User: What surface does this minibinder cover? Its target is an NADH:ubiquinone oxidoreductase intermediate-associated protein 30 domain-containing protein from Chloroflexota.

Target: MNYLILNDLSQPEAPAQWRGFSDQVMGGLSQELVTLETIVGVRALRLRGAVRLDHGGGFVQIALPLAHTDQPLDGSSYSGIRLLVWGNGEQYRLHLRTSACYRPQQFYWTPFVAPAAWQQVDLPFSAFQPKGFDQPLNSYQLTRIGIVAYGRPFEADVAVAQVGLYLG

Starting binder: MKIIFKSFTKEVNGKKYQFNVFESDEDPEDPLRVVAVDANGDDADFTQAELKEIAKKSGKWYKR

In silico complex, binder last:
């Protein structure tokens, strides 16, 4: 298959797999609101919030765990992550975690822009950069995807309708 | 059916968690499910009964 769907918000059970997660769990002050909405005819999980850098903070996110029954997702047959997204035209990050990520500050990331129109965004594994360590990304052992508003004060407004692995 | 996904922060026993509240059909008498996420981004080890009680006391309980 050239595309493996990991989560599709048109499905009744899909929202329950996501987690809202902000810097408040570590003392930050960013404000986060996560809702399930229909935007321009598409059911989607919508992340809104004011990102603040106070107290070493600076993020709001929605995260999709990928490891089931303690088994990481083997994405090594694919080129990267495909998103169907809508937003306010701001730049966001996609974060990936793997079994090598033992601390919260350890992840892999790449930026993307969420325009005010539904758009397919393809993010190849080769574009991801490590943070918090220098381990290369191993797509054999994926454990989490995060859609993250990160690192500067701004108003986040981004929605995801589908996440998958693409081969291209 | 609409699924409402609400998220808020609460401190429990000196640790901060991000609570996630969503609608579920697992229990028709009580359609809400709650999950708490710790500072690592992992689901915390609380029972559903504990999570619902904490969410109710916070005033962040789901409202249709």
């Amino acid at each position: 298959m050239n595309y493996l769907i990991l989560n599709d918000l048109s499905q009744p059970e899909a929202p329950a797999q996501w987690r809202g997660f902000s810097d408040q769990v570590m003392g930050g002050l960013s404000q986060e609101l996560v809702t399930l909405e229909t935007i321009v005819g598409v059911r989607a999980l919508r992340l809104r919030g004011a990102v603040r850098l106070d107290h070493g903070g600076g993020f709001v996110q929605i995260a999709l765990p990928l490891a089931h029954t303690d088994q990481p997702l083997d994405g090594s047959s694919y080129s990267g992550i495909r998103l169907l997204v809508w937003g306010n035209g701001e730049q966001y990050r996609l974060h990936l975690r793997t079994s090598a990520c033992y601390r919260p500050q350890q992840f892999y990331w790449t930026p993307f822009v969420a325009p005010a129109a539904w758009q397919q965004v393809d993010l190849p594994f080769s574009a991801f950069q490590p943070k918090g360590f220098d381990q290369p990304l191993n797509s054999y052992q994926l454990t989490r995807i995060g859609i993250v508003a990160y690192g500067r004060p701004f108003e986040a407004d981004v929605a995801v309708a589908q996440v998958g692995l693409y081969l291209g | 059916m609409k699924i409402i996904f609400k998220s808020f922060t609460k401190e429990v026993n000196g640790k901060k968690y991000q609570f996630n509240v969503f609608e579920s059909d697992e229990d028709p008498e009580d359609p809400l499910r709650v999950v708490a996420v710790d500072a690592n981004g992992d689901d915390a080890d609380f029972t559903q009964a504990e999570l619902k009680e904490i969410a109710k006391k916070s005033g962040k309980w789901y409202k249709r």

Advisor: It covers the target strand from R19 to S22, nonpolar side chains including A16, V25, V34 and L45, and a region around P104 and R144. All structures and outcomes here are computed predictions, untested by experiment.

User: The first trial is A39T+D43Q. Binder A39 rests against target V25, and D43 forms a salt bridge with target R19. Does this reduce affinity?

Advisor: Yes, predicted affinity falls sharply, and no reliable pose emerges. Losing the charge pair may be responsible, though threonine could also crowd target V25. The start remains the working design.

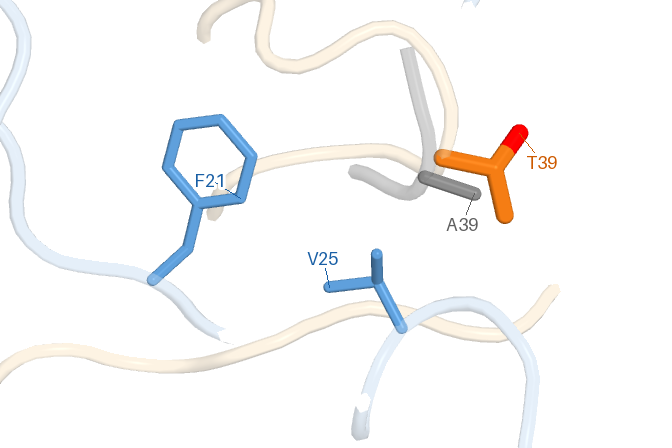
A39T beside target F21 and V25, with the old side chain gray, the new one orange and target residues blue. Dashes in these pictures mark polar contacts in a single prediction; some don't hold up in repeat predictions, and the text doesn't count them.

User: Binder F22 touches target A16, and V35 touches target R19. Would you expect F22M+V35T to help engagement?

Advisor: Yes, it is predicted to help, and becomes the working design. M22 reaches both target P15 and A16, while T35 still touches target R19. Flexible methionine may fit better, or polar threonine may better suit the arginine.

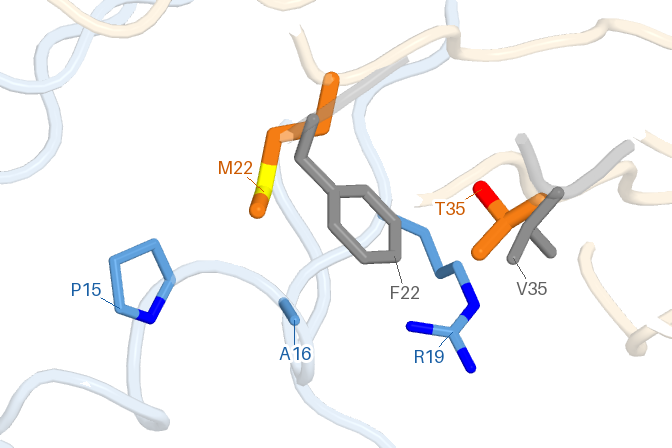
F22M+V35T with target P15, A16 and R19.

User: Binder K2 has no steady contact, while F5 lies against target V34 and L45. True or false: K2W+F5I and the working design bind about equally?

Advisor: False; predicted binding is far worse, so neither edit stays. The variant cannot be placed confidently. Isoleucine may cover the nonpolar patch less well than a ring, but tryptophan could also be responsible.

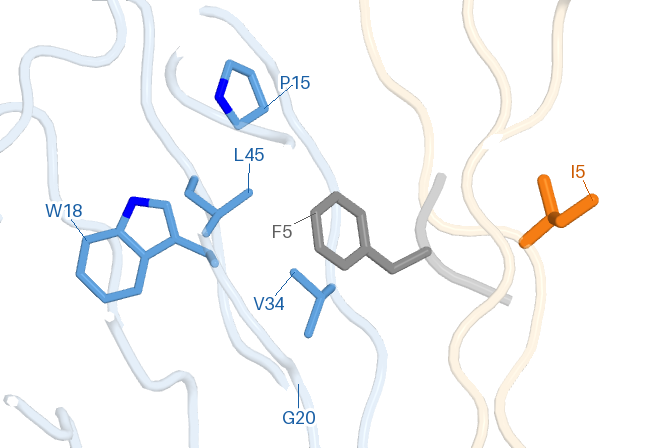
F5I, overlaid on the earlier pose, with target P15, W18, G20, V34 and L45.

User: Binder T35 touches target R19, and K60 has no steady partner. Tell me if T35V+K60A compromises binding.

Advisor: Yes, modelled binding is compromised, and the pair is dropped. Valine still touches target R19. This hints that threonine contributes to the earlier gain, although K60A clouds the comparison.

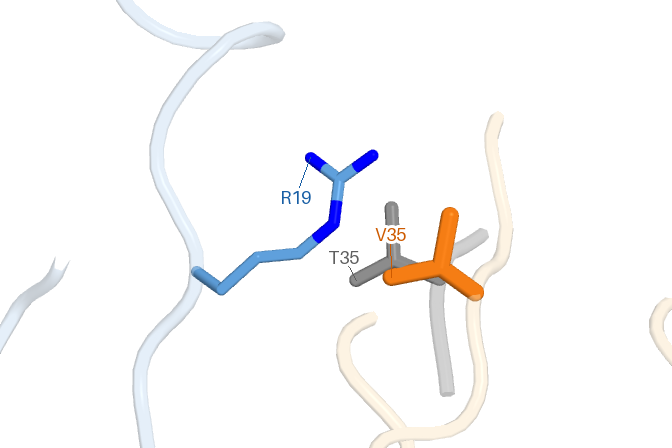
T35V beside target R19.

User: Binder V37 sits against target R19 and F21, and D43 pairs with that arginine. Where does V37S+D43L stand relative to the working design?

Advisor: Far behind in predicted binding, so it is discarded. There is no dependable pose, but the edits plausibly cost both nonpolar packing and charge pairing around target R19.

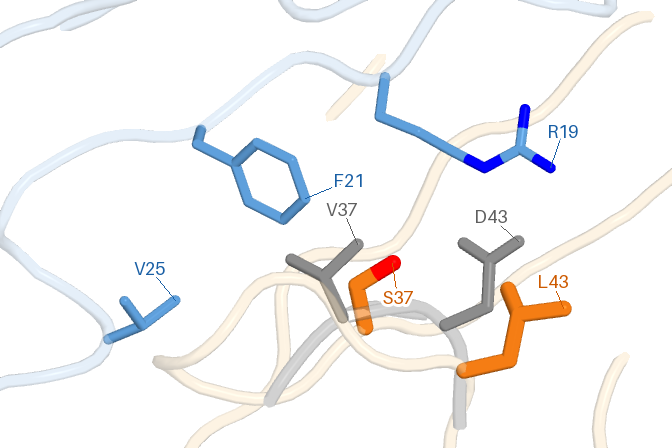
V37S+D43L with target R19, F21 and V25.

User: Binder N40 hydrogen-bonds to target R97, touches target P104 and bonds through its backbone to target R144. What happens to binding with N40D?

Advisor: Predicted binding decreases, so asparagine stays. Aspartate keeps the other contacts but loses the bond to target R97. Nearby arginines apparently do not guarantee that an acid fits.

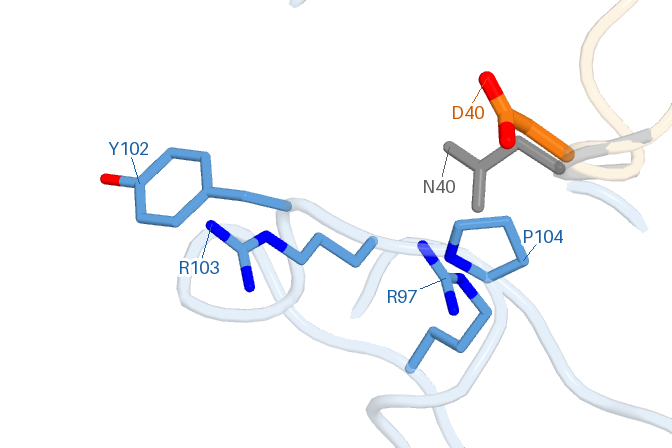
N40D with target R97, Y102, R103 and P104.

User: Binder Q18 touches target F21 and hydrogen-bonds to target E32 and the S22 backbone. Binder M22 touches target P15 and A16. Does Q18S+M22L reduce affinity?

Advisor: No, computed affinity seems steady, and the working design is unchanged. Serine keeps the target F21 contact and bonds to the target G20 backbone instead, while leucine covers the same residues as methionine. These substitute contacts may compensate.

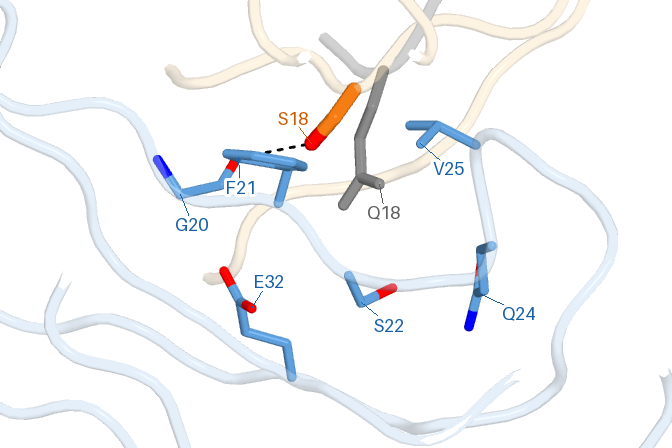
Q18S with target G20, F21, S22, Q24, V25 and E32.

User: Binder T9, on the first strand, touches target Q24; binder S24, on the second, has no steady contact. Would you expect T9I+S24P to help?

Advisor: Yes, it should help according to the prediction, and both edits carry forward. I9 touches target V25 as well as Q24, while binder K16 loses its contact with that valine. Added nonpolar packing is a plausible reason, though proline may contribute by shaping the binder.

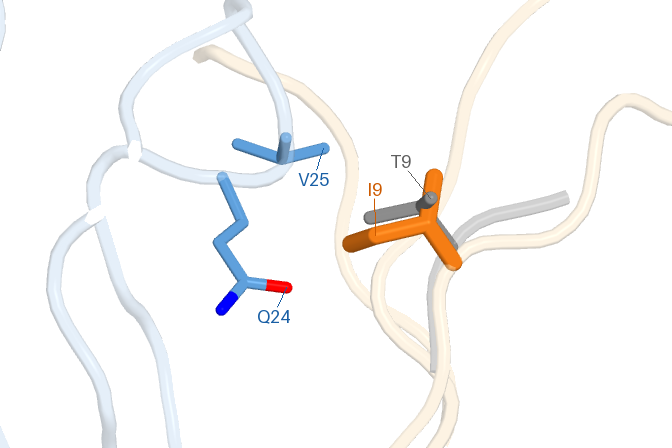
T9I with target Q24 and V25.

User: Binder D25 sits in a loop without a steady target contact. True or false: D25E binds about as well as the working design?

Advisor: False; it is predicted to bind better, and is kept. Glutamate finds no steady partner either, so the contacts do not explain the gain.

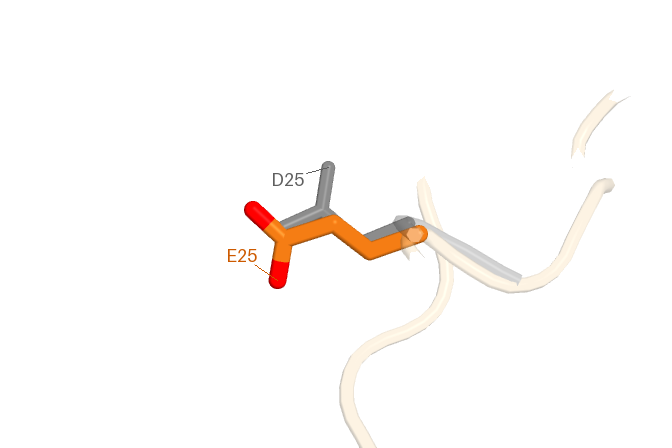
D25E, with no target residue close enough to draw.

User: Binder Y17 only grazes target V25. Tell me if Y17F compromises binding.

Advisor: Yes, predicted binding suffers, so tyrosine stays. Phenylalanine grazes the same valine. Elsewhere, binder R33 comes near target R19, a possible repulsion with no clear link to the missing hydroxyl.

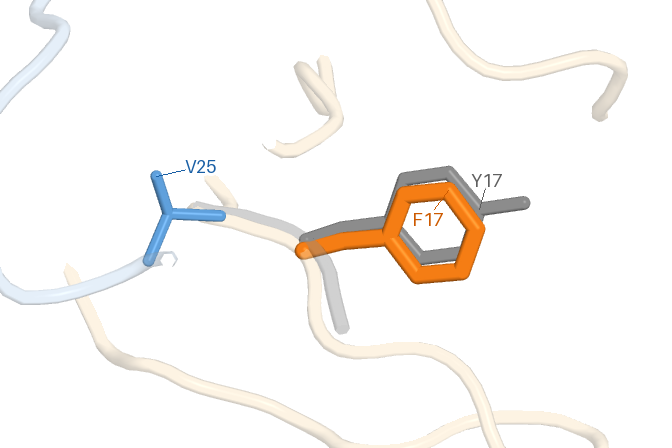
Y17F beside target V25.

User: Binder Q48, in the helix, has no lasting target contact. Where does Q48E stand against the working design?

Advisor: Level in modelled binding, and it is not adopted. Glutamate likewise has no target partner, which probably explains the indifference.

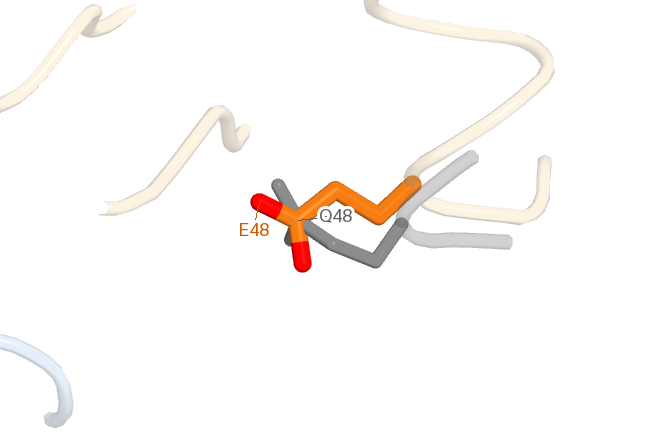
Q48E, with no target residue near enough to show.

User: Binder R33 touches target A16, while binder E23, K60 and Y62 lack steady contacts. What happens with E23V+R33G+K60Y+Y62K?

Advisor: Predicted binding increases, and all four join the working design. None of the new residues steadily contacts the target, but binder K2 gains a salt bridge with target E37, and A39 settles against target V25. Removing an arginine near target R19 might help, though no edit can be credited alone.

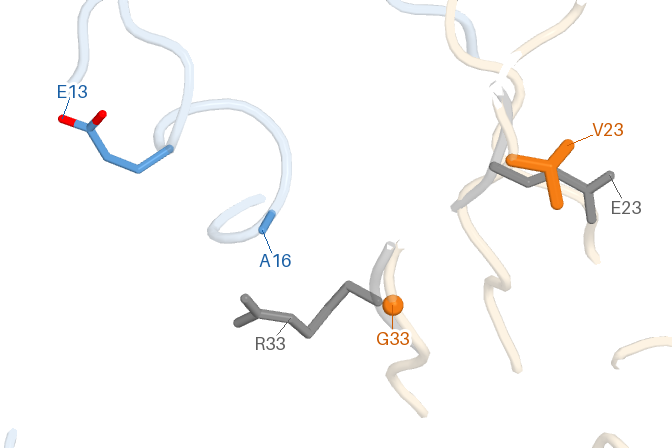
R33G+E23V with target E13 and A16.

User: Binder Q18 contacts target F21, S22 and E32, and the backbone of binder G41 hydrogen-bonds to target R144. Does Q18R+G41D reduce affinity?

Advisor: Yes, predicted affinity drops steeply, leaving no trustworthy pose, and both edits are dropped. Arginine may be too large where serine is tolerated, or the loop may need glycine's backbone freedom.

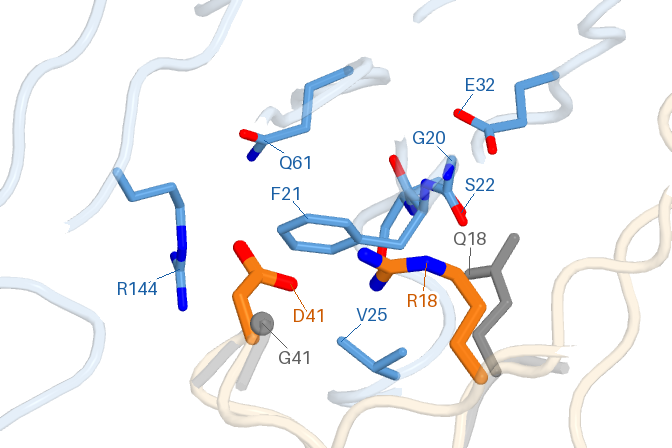
Q18R+G41D, overlaid on the earlier pose, with target G20, F21, S22, V25, E32, Q61 and R144.

User: Binder F5 touches target P15, V34 and L45; I9 touches target Q24 and V25; V37 touches target R19 and F21; and N40 contacts target P104 and R144. Would you expect F5M+I9Y+V37Y+N40Y to help?

Advisor: No, it is expected to hinder engagement greatly, and is discarded. M5 loses target P15 and L45, Y37 loses target F21, and Y40 loses the bond to target R144. Y9 gains a bond to the target S22 backbone, but binder Q18 loses its bonds there and to target E32. Three bulky tyrosines may disturb the fit.

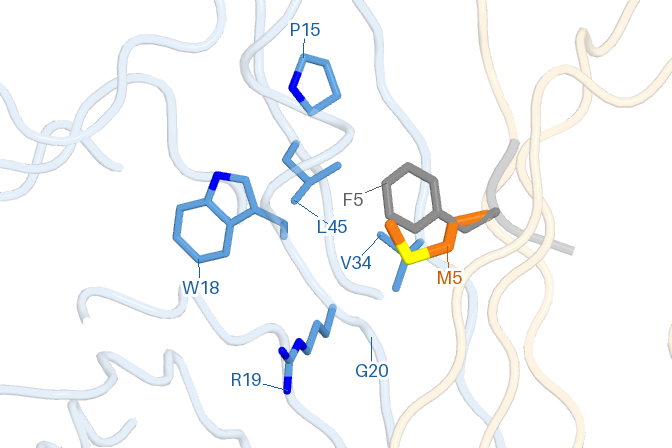
F5M with target P15, W18, R19, G20, V34 and L45.

User: Binder F5 covers that same nonpolar patch, and D38 just brushes target V25. True or false: F5R+D38F and the working design bind about equally?

Advisor: False; computed binding is much worse, with no convincing pose, so neither is kept. Burying a charge on that patch is probably costly, although D38F could also upset its loop.

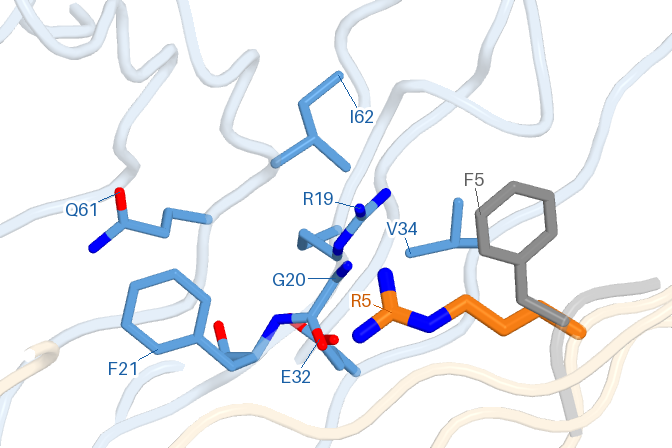
F5R, overlaid on the earlier pose, with target R19, G20, F21, E32, V34, Q61 and I62.

User: Binder I3 meets target L36 through packing and a backbone hydrogen bond, and I9 rests on target Q24 and V25. Tell me if I3R+I9K compromises binding.

Advisor: Yes, predicted binding is severely compromised, and the working design stands. R3 keeps both contacts but lies near positively charged target R43, while K9 loses target V25 and only skims Q24. Repulsion and lost packing may both contribute.

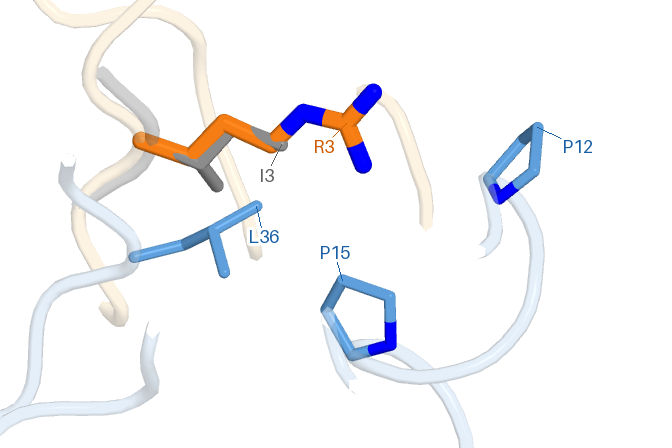
I3R with target P12, P15 and L36.

User: Which design is best overall?

Advisor: The one carrying T9I+F22M+E23V+S24P+D25E+R33G+V35T+K60Y+Y62K, which has a confidently modelled interface and is predicted to bind far better than the start.

Final binder: MKIIFKSFIKEVNGKKYQFNVMVPEEDPEDPLGVTAVDANGDDADFTQAELKEIAKKSGYWKKR

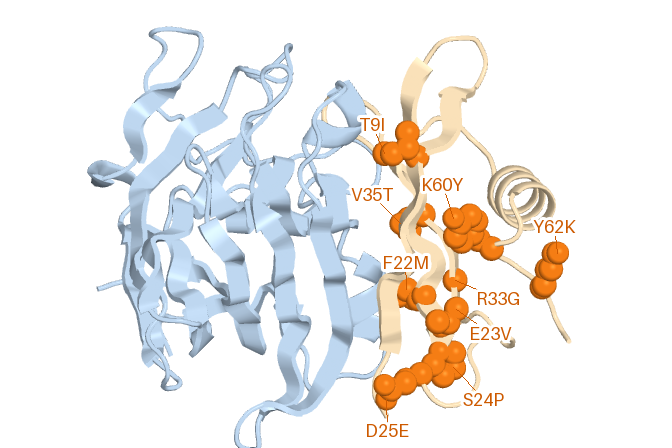
The final complex, with the target pale blue, the binder pale orange and side chains that differ from the start as orange spheres.

User: What does this target want from a binder?

Advisor: The predictions favor a first strand that pairs with the backbone of target V34 and L36 and presents nonpolar side chains: I3 against target L36, aromatic F5 against target P15, V34 and L45, and I9 against target V25. In the middle, they favor polar residues at binder positions 18 and 20 for bonds to the target backbone, methionine or perhaps leucine at 22, and compact T35 and V37 against target R19. In the binder's loop, the N40 and G41 backbones and acidic D42 hold target R144, while acidic D43 pairs with target R19.

They disfavor positive charges at binder positions 3, 5 and 9, added bulk at 37 to 41, an acid at 40, removal of the acid at 43 and loss of the Y17 hydroxyl. Most of these preferences are inferred from combined edits; among the warnings, only N40D and Y17F rest on single changes.